# Design review: a minibinder against a Bacillota ACT domain

The starting design is an 89-residue minibinder that lays its first strand along a strand of the target and rests its third helix on the neighboring surface. The target is an ACT domain-containing protein from Bacillota, possibly a single domain of it. None of these binders has been made or assayed, and all structures and outcomes are computed.

Target sequence: MIMKQLSIFVENKQGRLAEITETLAKNSVDIRALSIADTTDYGILRLIVNKPEQALAALKEEAMTVSLTEVIAVAVPDHPGGLAGAVRILSDAGIGIEYMYAFVNPKKDTAFVILRVEDNTKAIDELKKANIQLMRDEDIYTM

Starting design: SNEPEFEFAFMMGKENKEEQKKIIEKALKKLEKVTTVEGALKVLEELQKALKALMTSLVSYRLKKKMPDKHFINLVSAILKIILYMVSS

Co-folded model of the target and the binder:
């Protein structure tokens, strides 16, 4: 239920993205999900991969600023009320959301949402009580 | 505090990998000949529905940052190369 996301900090250099892809390819690491965020000061590449520990080691060997971040994933209906419901549950429980990003599945009218929250254990408990579907690594790979 | 100026998320699906690969490869080849933001956006319009959100995010980002045309084209190319790796794996 808790997943490990790669968080790779880049200084908006175009060649850095190519280096990351090459490093992962050399180590036979598959990328399942990708999120790119660019702030005023830096870019953040967020990856869900099949071999997170091996990827971390390989990227660190290349002197990249990288870490593993614990995240949770939920499946919600693909409409505005679906995500809002999950957000309200966490807000009512006093659980901060650091960030989230979503993917849509055109065939199932389902959105998958990756959440970085302050308290994963409490968030999982509250979401289960509300009958929100929590995703596992296997579930993301079979979609 | 800081809101992201550009966000894009993509998850690889099981279906249509070979078709997606061909579409992305074609887009990358077209981008090699493009010299303007308008040309790059036209290439992005030809992509699958699942990648349309990328176009929206990139348009907003380009307007906000006032980046040179070549920088924007290279960023689009770099993002598509990562996505190509994902669908080719």
């Amino acid at each position: 239920m808790i997943m490990k996301q790669l968080s790779i900090f880049v200084e908006n250099k175009q060649g850095r993205l190519a280096e990351i892809t090459e490093t992962l390819a050399k180590n036979s690491v598959d990328i399942r999900a990708l999120s790119i965020a660019d702030t005023t000061d830096y870019g953040i590449l967020r990856l869900i991969v099949n071999k997170p520990e091996q990827a971390l080691a390989a990227l660190k060997e290349e002197a990249m600023t990288v870490s593993l971040t614990e995240v949770i994933a939920v499946a919600v209906p693909d409409h505005p009320g679906g995500l809002a419901g999950a957000v309200r549950i966490l807000s009512d429980a006093g659980i901060g959301i650091e960030y989230m990003y979503a993917f849509v599945n055109p065939k199932k009218d389902t959105a998958f949402v990756i959440l970085r929250v302050e308290d994963n254990t409490k968030a999982i408990d509250e979401l289960k009580k509300a009958n929100i579907q929590l995703m596992r690594d296997e579930d993301i790979y079979t979609m | 505090s800081n809101e992201p100026e550009f966000e894009f998320a993509f998850m690889m699906g099981k279906e249509n990998k070979e078709e997606q690969k061909k579409i992305i490869e074609k887009a990358l080849k077209k981008l090699e000949k493009v010299t303007t933001v308008e040309g790059a956006l036209k290439v992005l319009e030809e992509l699958q529905k699942a990648l349309k959100a990328l176009m929206t995010s990139l348009v907003s980002y380009r307007l906000k940052k006032k980046m040179p045309d070549k920088h924007f084209i290279n960023l689009v190319s770099a993002i598509l190369k990562i996505i190509l790796y994902m669908v080719s794996s």

Binder Glu5, Phe6, Phe8, Phe10 and Met12 form a ladder of backbone hydrogen bonds with target Asp38, Ile36, Leu34 and Arg32. Between the rungs, binder Ala9 and Met11 face the surface around target Phe103. On the helix, binder Ala78, Ile79, Ile82, Tyr85 and Met86 cover a largely nonpolar patch that includes target Leu17, Ile31, Leu34 and Ile36. Binder Glu15 adds a salt bridge to target Lys107.

Every swap is in the binder, and each variant is compared with its parent, the best design up to that point.

## The first strand and the loop beyond it

Met11→Ala/Met12→Phe is computed to be unfavorable. In the parent, Met11 lies against target Ala33, Phe103, Phe112 and Met143, while Met12 holds target Arg32 through its backbone. The variant has no reliable modelled placement. Alanine would plausibly leave a nonpolar hollow unfilled, but its effect cannot be separated from that of the new phenylalanine.

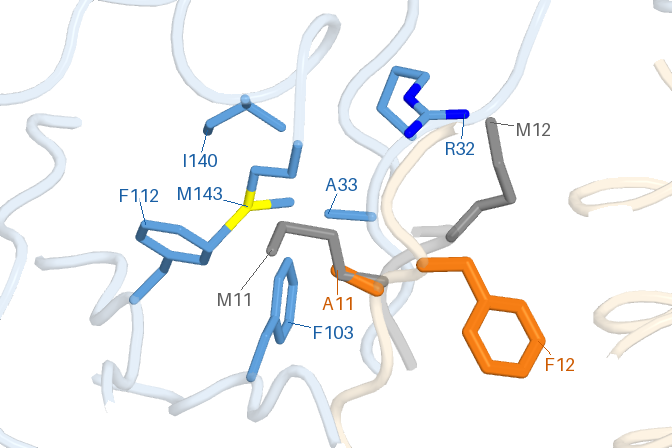
Met11→Ala/Met12→Phe near target Arg32, Ala33, Phe103 and Phe112, with old side chains in gray, new ones in orange and target residues in blue. Here and below, any dashes link polar atoms that lie close in one sampled model; the text counts only contacts that most of the models share.

Phe8→Tyr/Phe10→Leu comes out behind in the prediction. Both positions are central rungs of the ladder, paired with target Ile36 and Leu34 respectively. Either new residue could in principle make the same backbone bonds, and the variant's pose is too uncertain to show what changes, so the contacts do not explain the loss.

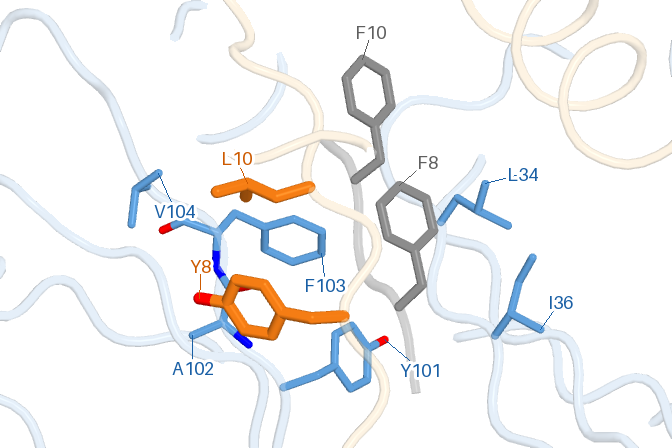
Phe8→Tyr/Phe10→Leu, laid onto the earlier design's pose, near target Leu34, Ile36, Tyr101 and Phe103.

With Met12→Trp alone, predicted binding is weaker. The parent's methionine bonds to target Arg32 through main-chain atoms, and the tryptophan variant yields no trustworthy complex. A bulky ring may disturb the loop as it leaves the strand, which would also fit the result for the variant containing Phe12.

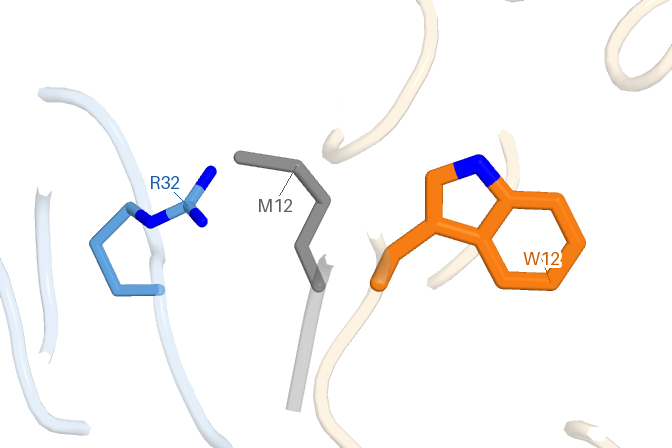
Met12→Trp beside target Arg32.

Gly13→Glu/Ser89→Tyr is predicted to be deleterious. Binder Gly13 only grazes target Arg32 and Met143, and Ser89, at the end of the chain, rests on target Asp30. No dependable contacts are available after the swaps. The loop may need glycine's small size or backbone freedom, though the large terminal tyrosine could also be responsible.

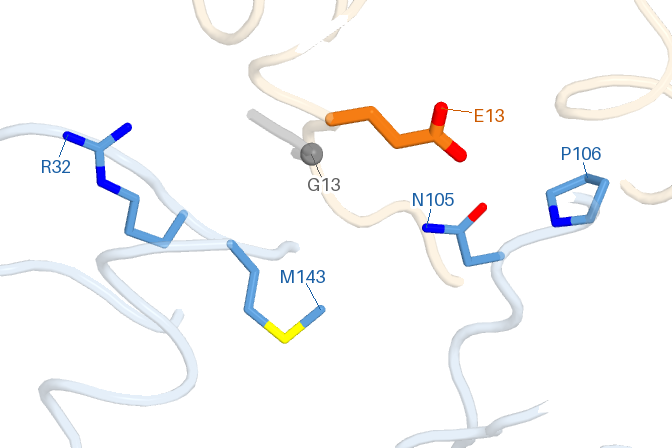
Gly13→Glu near target Arg32, Asn105, Pro106 and Met143.

For Glu7→Leu/Ala9→Phe, predicted affinity falls. In the parent, Glu7 meets target Ala37, and Ala9 fits against target Ser35, Tyr101 and Phe103. The variant cannot be placed with confidence. Where a methyl group already reaches the target, a phenyl ring may push the paired strands apart, although this pair does not isolate that effect.

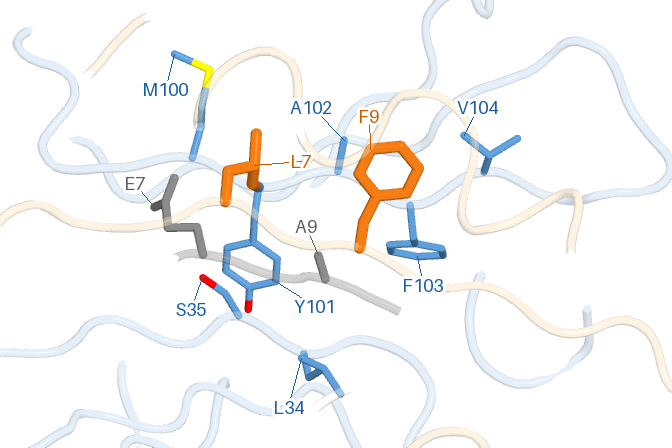
Glu7→Leu/Ala9→Phe with target Leu34, Ser35, Tyr101 and Phe103.

Phe6→Val/Leu75→Met is predicted to be neutral, and the starting design remains the parent. Binder Phe6 contacts target Ile36 and Asp38 and shares a backbone bond with the latter, whereas valine only brushes Ile36. Binder position 75 goes from a marginal contact with target Gln14 to lying against Asp38. Elsewhere, binder Tyr61 loses target Asp38, and binder Ala9 loses target Tyr101. This end of the interface appears able to rearrange at little net cost.

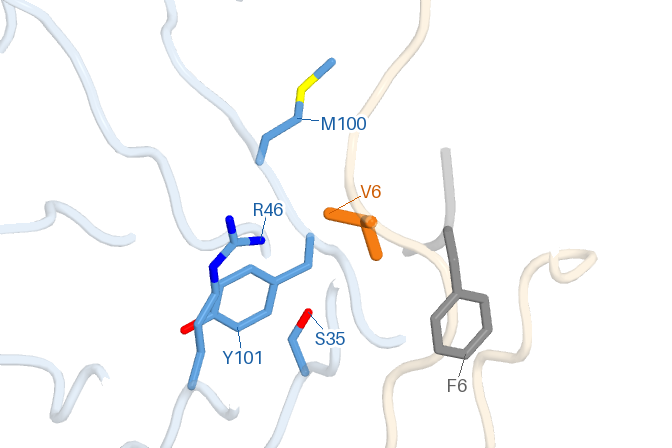
Phe6→Val, with the old binder laid onto the new pose, near target Ser35, Arg46, Met100 and Tyr101.

Ala9→Ser/Ser89→Asn comes out far ahead in the prediction, and both swaps pass into the new parent. Binder Ser9 exchanges alanine's nonpolar contacts for a hydrogen bond to target Ser35, while Asn89 largely withdraws from target Asp30. Binder Glu5 gains contact with target Thr39 and a bond to the Thr40 backbone, and binder Phe8 reaches target Leu34. Binder Phe6 and Lys14 let go of target Ile36 and Met143, respectively.

A side chain that stays small while offering a hydroxyl to a polar neighbor is an appealing explanation. However, neither swap is examined alone, and the Ser35 bond does not persist in every later model.

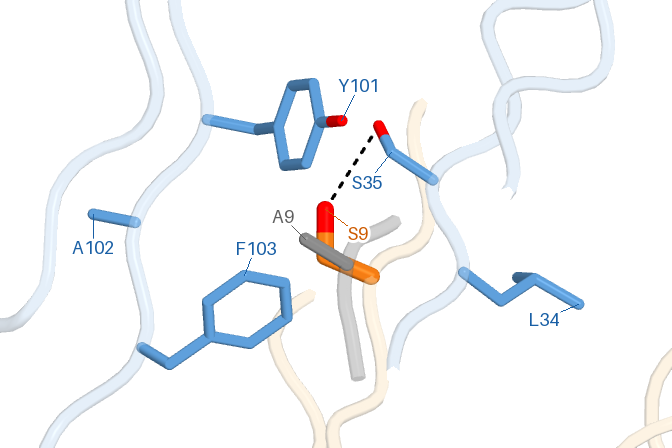
Ala9→Ser among target Ser35, Tyr101 and Phe103.

## The third helix and the start of the strand

With Glu5→Gly/Asn74→Asp, predicted binding is much weaker. The parent's Glu5 pairs with the backbone of target Asp38, touches Thr39 and hydrogen-bonds to Thr40; glycine keeps only a faint contact with Asp38. Binder Asp74 gains a hydrogen bond to target Gln14, which the parent's asparagine hardly reaches, and binder Pro4, Phe8 and Leu58 lose some packing. The likeliest reading is that a flexible glycine frays the end of the strand, though the new charge at position 74 may contribute.

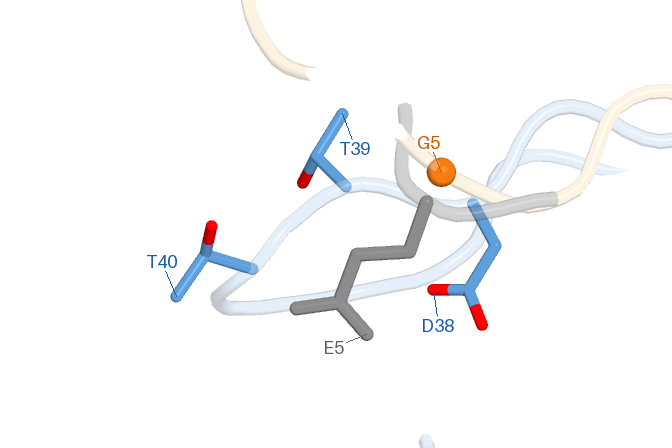
Glu5→Gly beside target Asp38, Thr39 and Thr40.

Asn74→His leaves predicted affinity about level and is not carried forward. Histidine settles against target Gln14 more fully than asparagine does, and binder Leu58 picks up target Asn105. Extra contact with this target loop seems to be worth little.

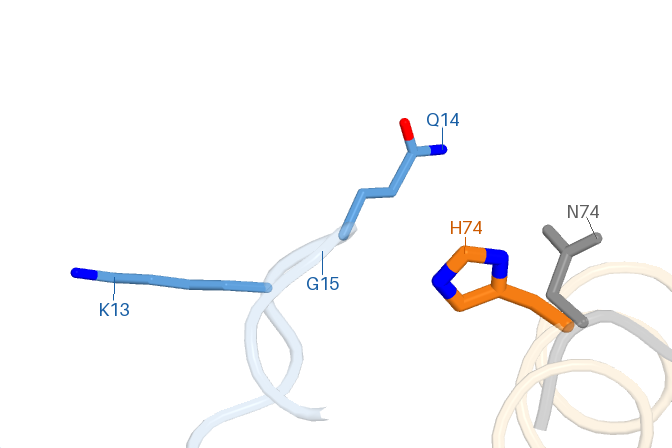
Asn74→His next to target Lys13, Gln14 and Gly15.

Leu75→Phe is computed to be neutral, so leucine stays. The ring keeps leucine's contact with target Asp38 and extends to Leu17 and Ile36, while binder Met11 loses target Met143. There is evidently room for an aromatic residue here, but covering more nonpolar surface brings no clear predicted gain.

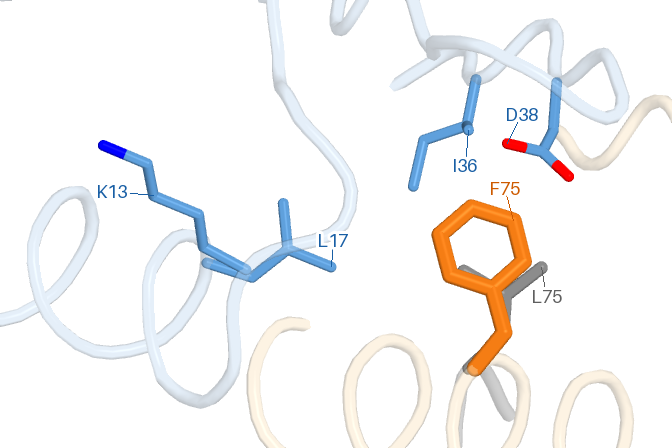
Leu75→Phe with target Lys13, Leu17, Ile36 and Asp38.

Thr56→Phe/Tyr85→Leu comes out behind in the prediction. Binder Tyr85 spans target Thr21, Ala25 and Ile31 and hydrogen-bonds to the Val29 backbone. Leucine, shorter and without a hydroxyl, only skims Thr21. Binder position 56 goes from no consistent contact to a glancing one with target Pro106, and binder Lys14 gains target Arg32. Losing the tyrosine's combination of packing and polar anchoring is the more probable cause, though it is not isolated.

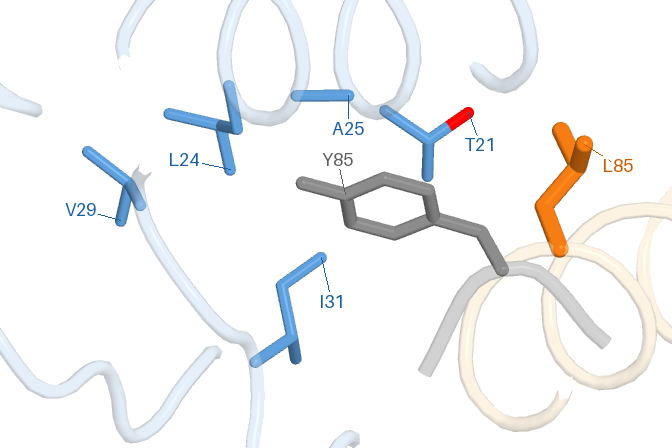
Tyr85→Leu facing target Thr21, Ala25, Val29 and Ile31.

Glu15→Leu/Ile82→Trp is predicted to be strongly deleterious. Binder Leu15 gives up the salt bridge to target Lys107 and finds no steady replacement. Binder Trp82 retains isoleucine's contacts with target Leu17 and Leu34, adds Ile36 and Leu45, and hydrogen-bonds to Thr21 and the Leu17 backbone. Yet its helix neighbors Ala78 and Tyr85 lose target Leu17 and Ala25, respectively. The large ring may prop the helix away from the surface, the missing charge pair may matter, or both. A residue can gain contacts while the design as a whole loses ground.

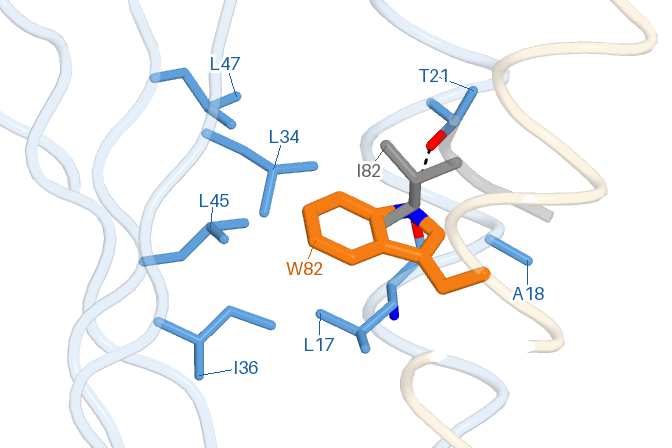
Ile82→Trp among target Leu17, Thr21, Leu34, Ile36 and Leu45.

## The two strands and their target neighbors

Phe8→Tyr/Ala78→Gly is computed to be favorable, and this variant becomes the parent. Binder Tyr8 keeps the backbone bond to target Ile36 but loses phenylalanine's packing against Leu34 and Ile36. Binder Gly78 retains only a trace of alanine's contact with target Leu17. Farther away, binder Leu58, Met67 and Pro68 gain target Asn105, Asp38 and Thr40, respectively, while binder Glu5 loses its bond to the target Thr40 backbone and binder Met86 loses target Leu34.

The local contacts do not explain the gain, which may reflect a small shift of the whole binder. Since Tyr8 is accommodated here, suspicion for the earlier Phe8→Tyr/Phe10→Leu result leans toward Leu10, although the backgrounds differ.

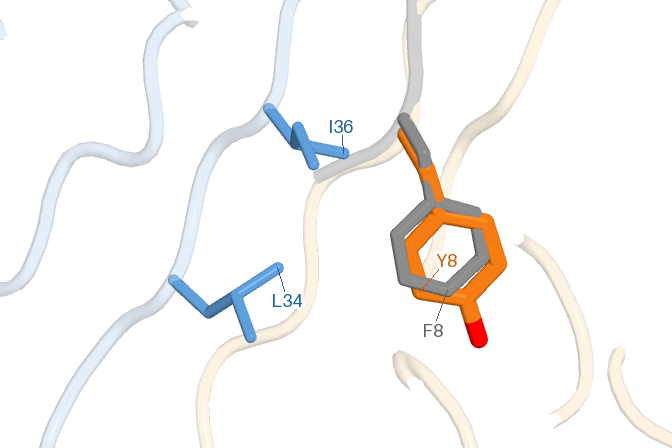
Phe8→Tyr alongside target Leu34 and Ile36.

Glu5→Gln/Glu7→Phe comes out about even in the prediction, leaving the parent in place. Binder Gln5 keeps the backbone pairing with target Asp38 but drops the contacts with Thr39 and Thr40. Binder Phe7 lies on target Ala37, where glutamate only grazed Ile36, and binder Asn74 gains target Gln14. Either the gains offset the losses, or the backbone pairing at position 5 matters more than its charge.

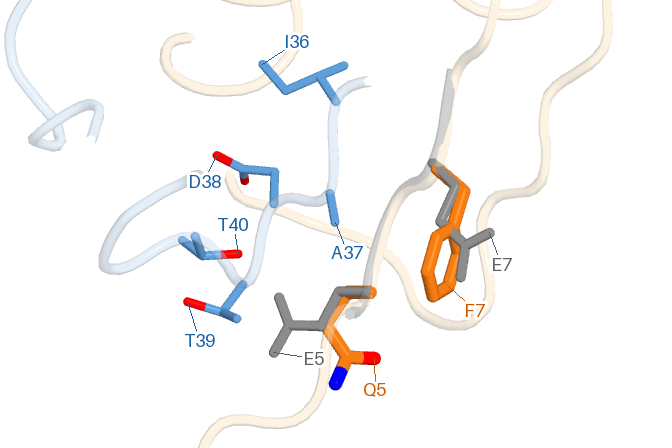
Glu5→Gln/Glu7→Phe along the target stretch from Ile36 to Thr40.

With Leu58→Ser, predicted affinity rises, and the swap is carried forward. Leucine, on the binder's second strand, touches target Phe103, Val104, Asn105 and Pro106. Serine stays against Phe103 and makes a hydrogen bond to the Val104 backbone, while binder Met55 loses target Lys107. Because this is a single swap, the gain belongs to position 58. The inference is that an available backbone group on the target is better served by a small polar partner than by a broad nonpolar cover.

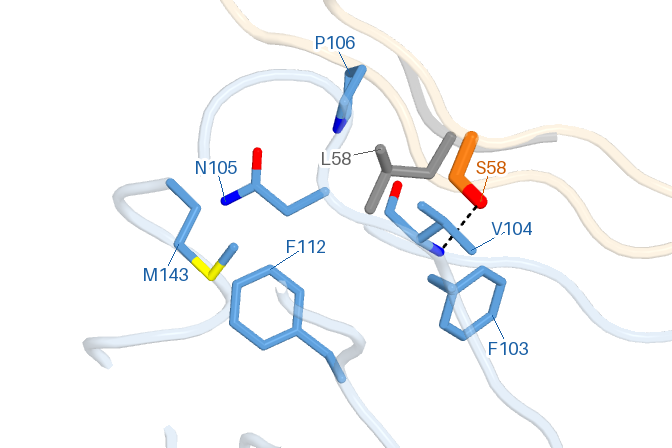
Leu58→Ser near target Phe103, Val104, Asn105 and Pro106.

## The helix face and the ends of the ladder

Phe6→Trp/Met86→Gln falls far behind in the prediction. In the parent, Phe6 pairs with the backbone of target Asp38, and Met86 lies across target Ile31, Arg32 and Ala33. The variant has no credible docked arrangement. Tryptophan may crowd the strand, and glutamine puts a polar amide where methionine supplies nonpolar packing. Either could account for the drop.

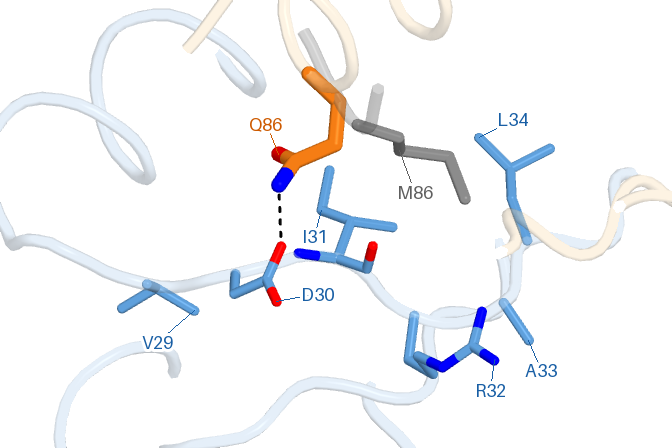
Met86→Gln near target Ile31, Arg32, Ala33 and Leu34.

Glu5→Asp/Ile82→Glu is computed to be highly unfavorable. Binder Ile82 sits among target Leu17, Leu34 and Leu45, and binder Glu5 holds the target from Asp38 to Thr40. The new contacts cannot be read reliably. Burying a carboxylate among leucines would be costly, which makes Glu82 the leading suspect, but the shorter Asp5 may also reach its partners poorly.

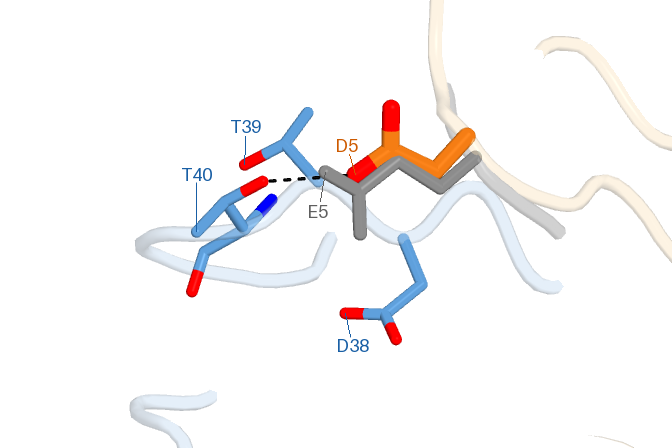
Glu5→Asp beside target Asp38, Thr39 and Thr40.

Met12→Glu is predicted to be neutral and is not kept. Glutamate retains a hydrogen bond from its backbone to target Arg32, but the backbone-to-backbone pairing disappears, as does binder Met86's contact with that arginine. No salt bridge appears in the model, so placing an acid near a base is not enough to form one.

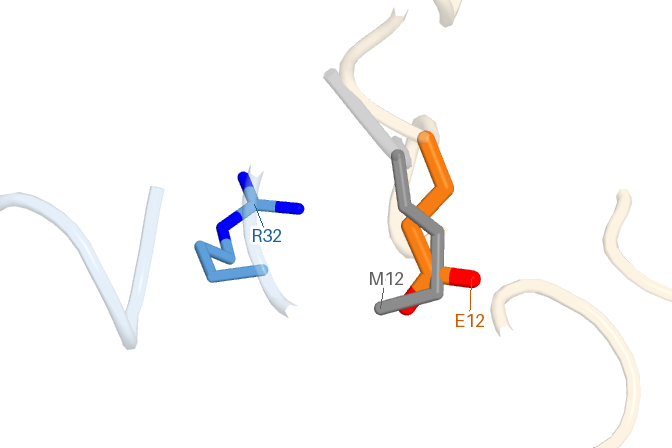
Met12→Glu next to target Arg32.

## The whole interface

The best design overall carries Phe8→Tyr/Ala9→Ser/Leu58→Ser/Ala78→Gly/Ser89→Asn. Its predicted binding is far stronger than that of the start, and its interface is modelled with confidence.

Best design: SNEPEFEYSFMMGKENKEEQKKIIEKALKKLEKVTTVEGALKVLEELQKALKALMTSSVSYRLKKKMPDKHFINLVSGILKIILYMVSN

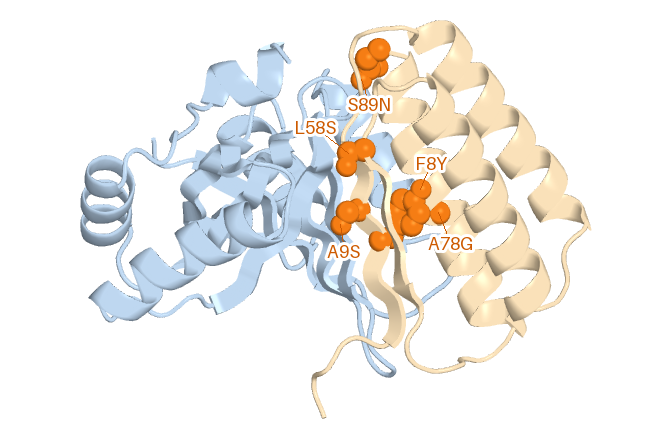
The whole complex, with the target in pale blue, the binder in pale orange and the side chains that differ from the start as orange spheres.

The predictions favor a binder strand that pairs with target Arg32, Leu34, Ile36 and Asp38 through the backbones of binder positions 5, 6, 8, 10 and 12. Along it they favor glutamate at 5, with glutamine tolerated in one pairing, aromatic residues at 8 and 10, a small serine at 9, and methionine at 11 against target Phe103 and Phe112. Serine at binder position 58, bonded to the backbone of target Val104, is the one improvement traced to a single swap.

On the helix, the favored pattern is a medium-sized nonpolar residue at 82 for the target's leucine cluster, tyrosine at 85 to pack and reach the target Val29 backbone, and methionine at 86. The best design also keeps binder Glu15 paired with target Lys107. Larger side chains at binder positions 74 and 75 bring no clear predicted benefit.

Tryptophan at binder position 12 is disfavored on its own. With less certainty, since the evidence comes from paired swaps, the predictions also argue against bulk at 9, tryptophan at 6 or 82, glycine or aspartate at 5, trimming Met11 or Tyr85, replacing Gly13 or Glu15, and putting charged or polar groups at 82 and 86.